Substitutions in a minibinder against a septum formation-related protein

The target was a septum formation-related domain-containing protein from Actinomycetes.

Target sequence: MASLALTLAGCGWFGPDEEDGAVGVLEVEVGQCFLAPDEVEAELSVLQRVACDVPHDQEAFAVVGYQSPDGQEPPGHPGEDVLSRFADGACVEQFGDYVGTHYLDSELYFTYLLPSVRGWEAGDSEIVCFVTSTGEKFEETVRGSAR

Starting binder sequence: QKIYVRFYELKDEEFTEEEIEEMLKEVREYIKFFREELKKAKGKKKKEIEKILEILKESKFELKKALVKIKYDGVIEKVKIEKLFGFEIEIDLN

The two are predicted to dock like this:
Amino acid sequence: MASLALTLAGCGWFGPDEEDGAVGVLEVEVGQCFLAPDEVEAELSVLQRVACDVPHDQEAFAVVGYQSPDGQEPPGHPGEDVLSRFADGACVEQFGDYVGTHYLDSELYFTYLLPSVRGWEAGDSEIVCFVTSTGEKFEETVRGSAR
Amino acid sequence: QKIYVRFYELKDEEFTEEEIEEMLKEVREYIKFFREELKKAKGKKKKEIEKILEILKESKFELKKALVKIKYDGVIEKVKIEKLFGFEIEIDLN
Repeated sequence: MASLALTLAGCGWFGPDEEDGAVGVLEVEVGQCFLAPDEVEAELSVLQRVACDVPHDQEAFAVVGYQSPDGQEPPGHPGEDVLSRFADGACVEQFGDYVGTHYLDSELYFTYLLPSVRGWEAGDSEIVCFVTSTGEKFEETVRGSAR
Repeated sequence: QKIYVRFYELKDEEFTEEEIEEMLKEVREYIKFFREELKKAKGKKKKEIEKILEILKESKFELKKALVKIKYDGVIEKVKIEKLFGFEIEIDLN
């Protein structure tokens, strides 16, 4: 009877102390909320995670591995323009399933983190997609909100 | 009744936040209008409206991306948009 209620959504690991703190960019998970960095850096290594029910600037909604148009592994870092075009498409495709409405019907915005050249050489080829505020902070998750 | 749409390609134009917000408002209004026209349309007219909506949606996407850049990525007063379709819409009413 009680085991049905909470096995996968256990309240213990959702506690505020367990959700706060620095998270490496390679360790970001879908559903995590963050404060925006104070400035854009050439190589960002950590993000400041907070509980999604406290004021936050960003919410991760997808982590997508880069795939070239021809399906072949690129010989090296594809360049920011190539990665940005991939991210635009990949993040749009994932947005609707997460938020509950297509990006172009939504009043929300997204941005993303691309693998750096150094990160690519160390094996990082993943795009992280975030819903981002453009003014006032969020105080709840946007997951399933149809915003 | 006839609807005429003309699109112009704008390359490497710079826009202020206010200009981006105004263009977003206008694009949203036209998307809303043409979605209603799409419900009425059949055949060739339907395909023409679908093409108009695709271009408007591309412009909306670029404008939404530019707005994020100007508000959060540190470009102070203007953002360059590499490619944007400007448009002129005329509606011939009977």

All structures and binding effects described here were predicted by computation, and none were measured.

The first variant, R35->N/K57->Y/L67->F, ranked far worse than the starting design, which remained the parent sequence. In the parent, R35 on binder helix 1 formed a salt bridge with target D105, while K57 and L67 on helix 2 lay against target L104 and Y109, respectively. The variant could not be placed reliably on the target, so the cause was unclear.

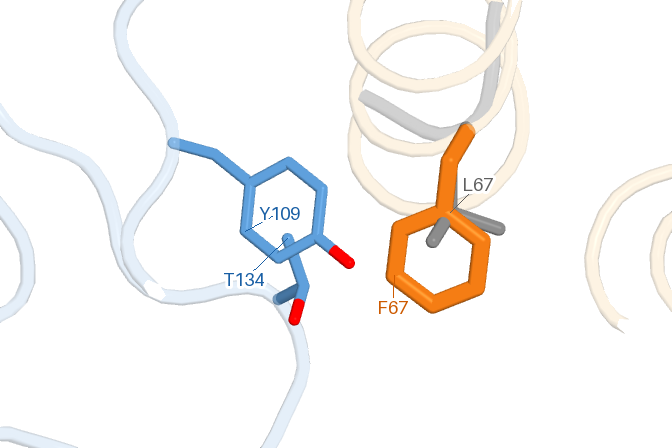
L67->F overlaid on the parent pose, with the old side chain gray, the new one orange, and target Y109 and T134 blue. Throughout, dashed lines are the polar contacts of just the one model drawn; a bond that most other predictions lack is treated as absent in the text.

K60->E/K64->R/L67->N ranked about level with the parent sequence and was not kept. Binder E60 still touched target L104 but lost the hydrogen bond to its backbone. R64 retained lysine's bonds to the target backbone at S106 and L108, though not Y103, and binder K71 lost its bond to target T134. A new hydrogen bond from N67 to target Y109 may have offset these losses.

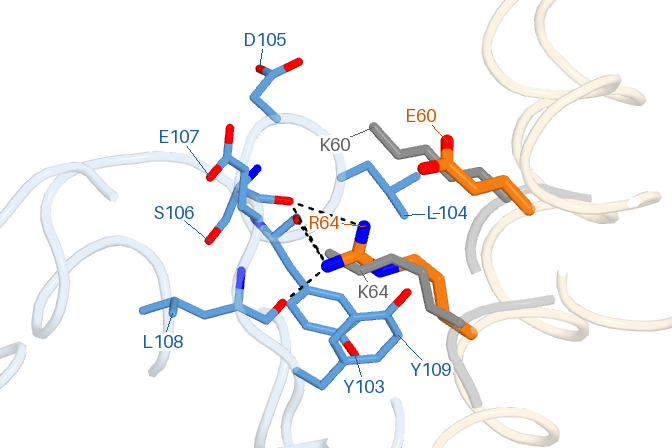
K64->R and K60->E beside target residues Y103 through Y109.

E13->K/K39->E/K57->F ranked better and became the parent sequence. Binder positions 13 and 39 had no lasting target contact before or after. F57 replaced lysine against target L104, and binder Y72 gained packing and a hydrogen bond with target T132. A nonpolar ring plausibly suited the leucine better, although that substitution was not tested alone.

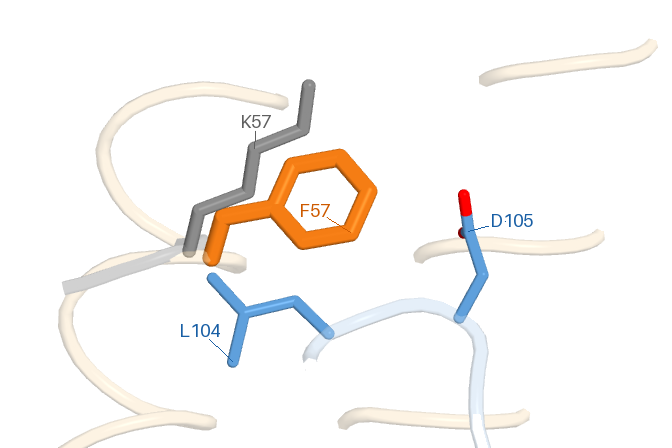
K57->F beside target L104 and D105.

With K64->E/K65->Q/V68->I, the design ranked far worse. No trustworthy pose emerged, leaving only the old contacts as a guide. Glutamate could not donate binder K64's hydrogen bonds to the target backbone, and neutral glutamine could not reproduce K65's salt bridge with target D88. Isoleucine also added bulk where V68 had met target Y109.

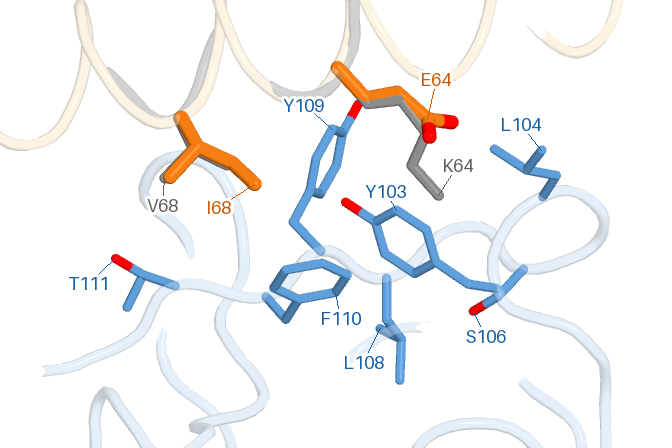
K64->E and V68->I overlaid on the parent pose near target Y103, S106, L108 and Y109.

R35->E/K64->R/L67->Y also ranked far worse, and its placement was uncertain. Arginine at binder position 64 had been tolerated earlier, so suspicion fell on E35, which put a negative charge opposite target D105, or on the larger Y67, where leucine had fitted against target Y109 and T134.

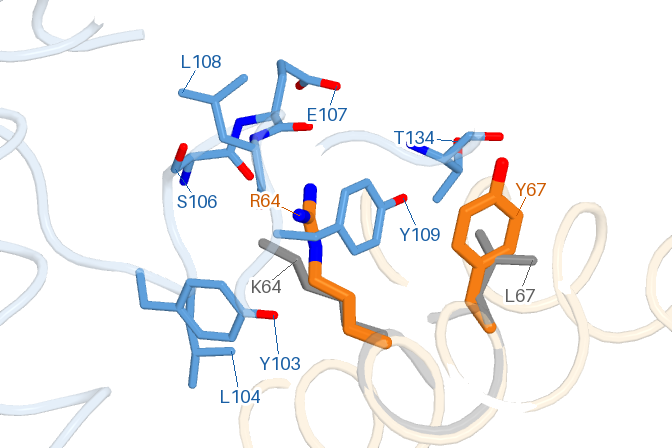
K64->R and L67->Y overlaid on the parent pose near target Y103, Y109 and T134.

The variant R35->Q/K65->E/V68->I ranked far worse than the parent sequence. It yielded no dependable complex, but it removed the binder's positive partners for target D105 and D88, and E65 may have repelled the latter. Any effect of I68 could not be separated from these charge changes.

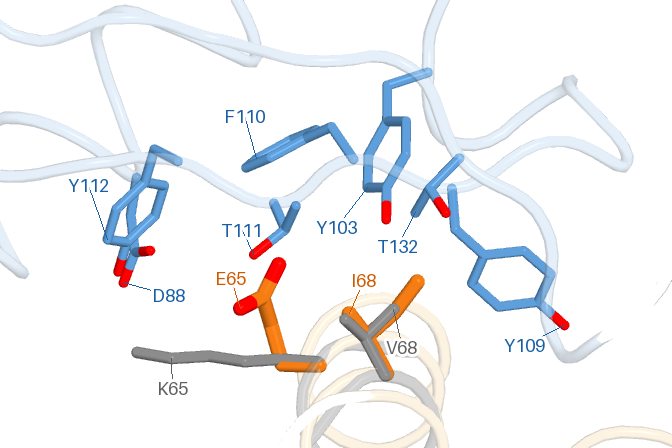
V68->I and K65->E overlaid on the parent pose near target D88, Y109 and F110.

K64->Y/L67->F ranked worse, and the binder shifted. Y64 gave up lysine's backbone bonds at target Y103, S106 and L108, bonding instead to target T132 and S133. F67 kept contact with target T134 but left Y109. Helix 1 gained some packing, while binder K60 lost its bond to target L104 and F61 moved off that leucine. Lysine at position 64 therefore seemed to help hold the original pose.

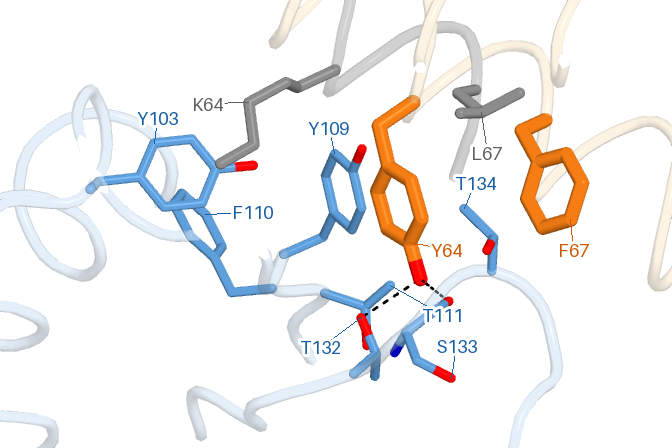
K64->Y and L67->F near target Y109, T132, S133 and T134.

K60->L/Y72->V ranked better and was carried forward. Binder L60 rested on target L104 without lysine's backbone hydrogen bond, making a leucine pair that may have favored burial of nonpolar surface. V72 lost tyrosine's hydrogen bond to target T132 and only grazed that region. The contacts alone did not explain the gain.

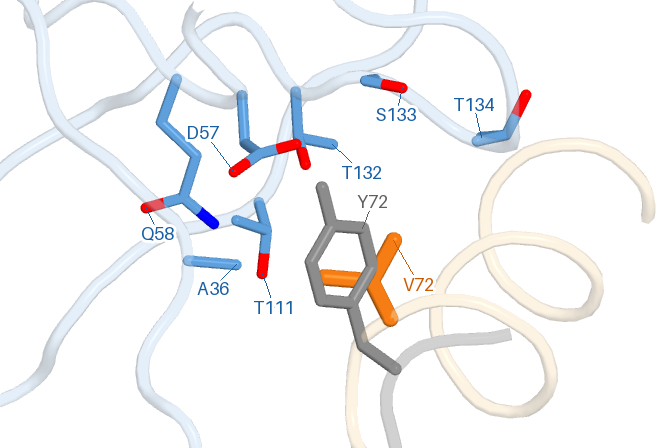
Y72->V near target Q58, T111, T132, S133 and T134.

Against this new parent sequence, R35->H/F61->V/D73->F ranked far worse. Binder F61 had nestled among target D88, V92, Y103, L104 and F110, whereas the smaller valine scarcely reached V92. H35 lost the salt bridge to target D105, and position 73 stayed marginal. Binder E62 also came near the like-charged target D88. Vacating the largely hydrophobic patch was a likely contributor.

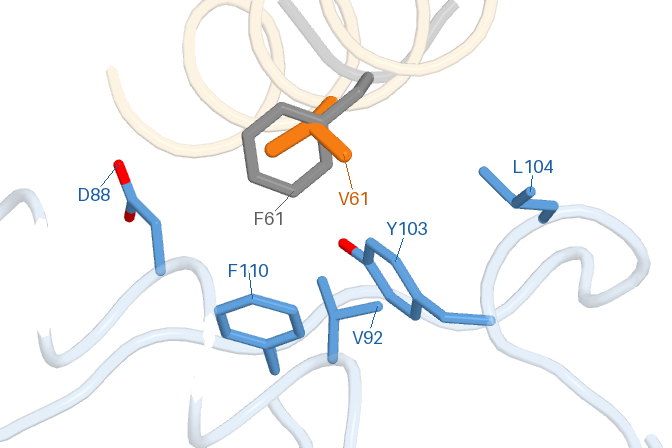
F61->V among target D88, V92, Y103, L104 and F110.

L60->V/K64->E/D73->Q likewise ranked far worse. As with the earlier variant containing E64, no reliable pose was found, consistent with a carboxylate being ill suited to the target's backbone carbonyls. Shortening binder L60 beside target L104 may also have mattered, while D73 had made little contact.

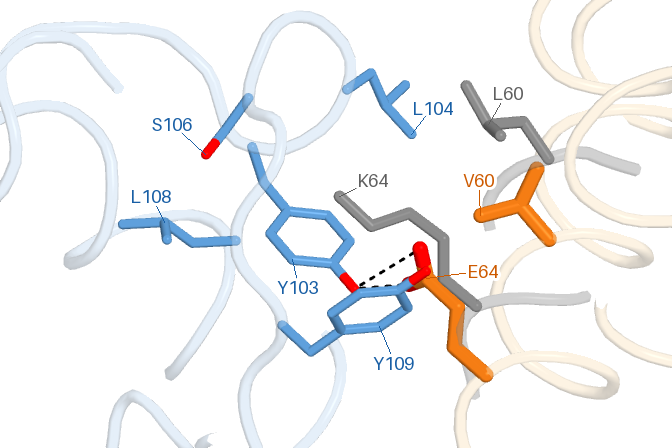
K64->E and L60->V overlaid on the parent pose near target Y103, L104, S106 and L108.

K2->N/E36->K/F85->Y ranked better and took over as the parent sequence. These binder positions, on strand 1, helix 1 and strand 3, made no persistent target contact in either form. Binder V68 gained packing against target F110, but the contacts did not show how the substitutions helped.

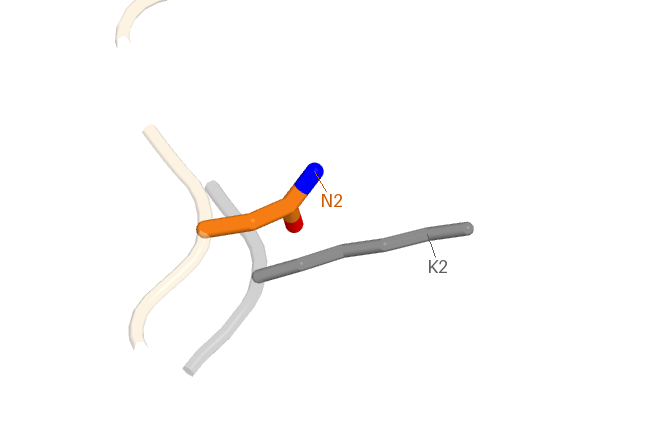
K2->N, with no target residue close enough to be drawn.

With R28->K/F61->K/V72->T, the design ranked far worse. Binder R28 had formed a salt bridge with target E107 and a hydrogen bond with Y109, F61 had filled the hydrophobic patch, and V72 had settled against target T132 and T134. None of the replacements held a contact, and the pose moved. A charged lysine was probably a poor match for the patch.

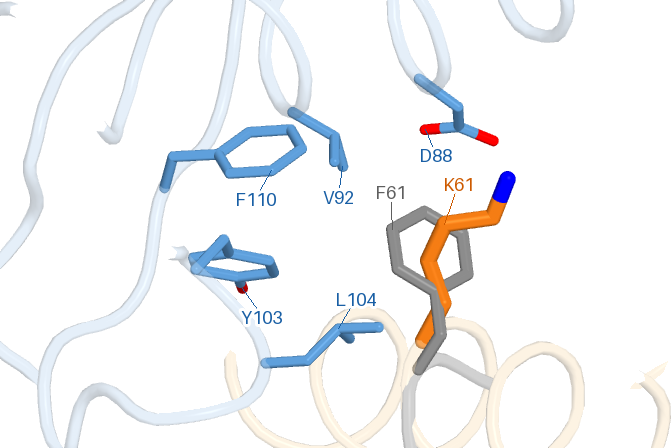
F61->K near target D88, V92, Y103, L104 and F110.

K65->F/G74->T ranked worse. Binder F65 only brushed target D88 and Y112, and loop position 74 lost its faint contact with target V40. Binder R28 also lost its bond to target Y109, and F61 its contact with target F110. The ring apparently offered little in exchange for lysine's salt bridge.

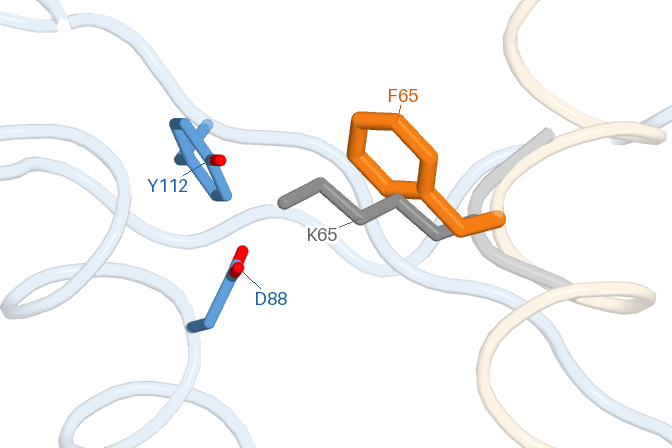
K65->F beside target D88 and Y112.

The variant F57->Y/K65->N/V68->N ranked far worse and could not be positioned with confidence. It removed the charge facing target D88 and put a polar amide where binder V68 had lain against target Y109, F110, T111 and T132. Either could have been costly, as could the hydroxyl added near target L104.

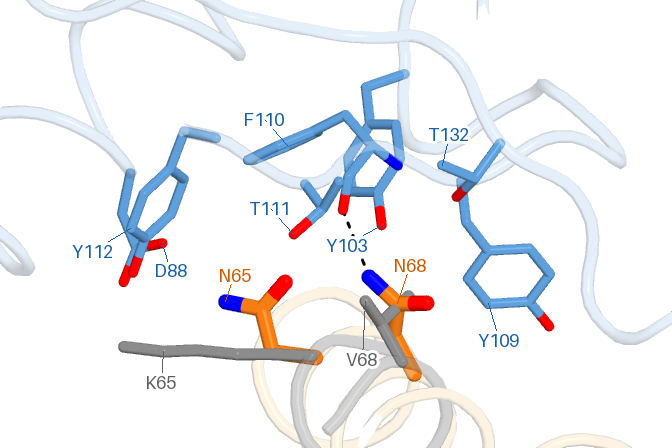
V68->N and K65->N overlaid on the parent pose near target D88, Y109, F110 and T132.

F61->H/V72->I ranked worse than the parent sequence. Binder H61 hydrogen-bonded to target D88 and still touched L104, but lost V92, Y103 and F110. Binder K65 lost its salt bridge, and I72 made only glancing contacts around target T132. The smaller, polar ring at position 61 seemed to cover the patch less well.

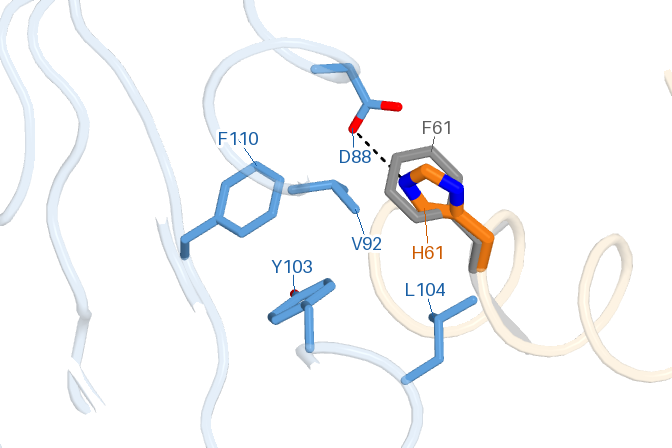
F61->H among target D88, V92, Y103, L104 and F110.

K65->R/K71->Y ranked worse as well. Binder R65 preserved the salt bridge with target D88 but not the packing, and Y71 leaned on target T134 without lysine's backbone hydrogen bond. Binder R28 lost its bond to target Y109, and V68 drew away from target F110 and T132. Neither substitution could be blamed individually.

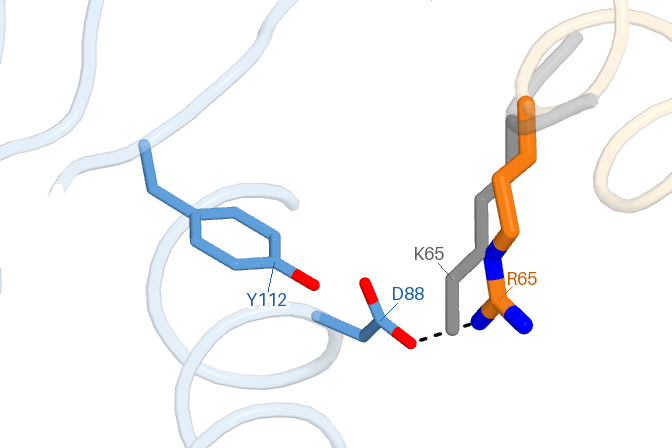
K65->R beside target D88 and Y112.

The best design overall carried K2->N/E13->K/E36->K/K39->E/K57->F/K60->L/Y72->V/F85->Y. It ranked far better than the start and had a confidently predicted interface.

Final binder sequence: QNIYVRFYELKDKEFTEEEIEEMLKEVREYIKFFRKELEKAKGKKKKEIEKILEILFESLFELKKALVKIKVDGVIEKVKIEKLYGFEIEIDLN

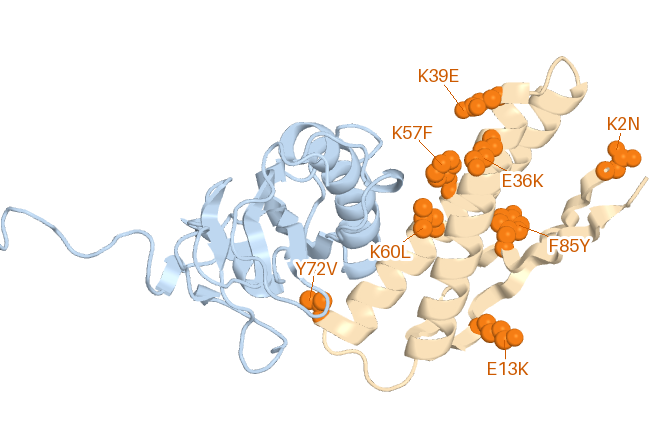
The final complex, with the target pale blue, the binder pale orange and the side chains that differ from the start as orange spheres.

For this target, the predictions favored an interface carried by binder helix 2. Its nonpolar side chains were F61 in the patch around target V92, Y103 and F110, F57 and L60 against target L104, L67 and V68 against target Y109, and a compact V72 by target T132 and T134. Among polar contacts, they favored K64 and K71 as donors to the target backbone, loop residue D73 bonded to target T111, and positive R28, R35 and K65 opposite target E107, D105 and D88. Although substitutions were always tested in groups, the predictions argued against small or polar residues at binder position 61, glutamate or tyrosine at 64, isoleucine or asparagine at 68, and loss of positive charge at 35 or 65.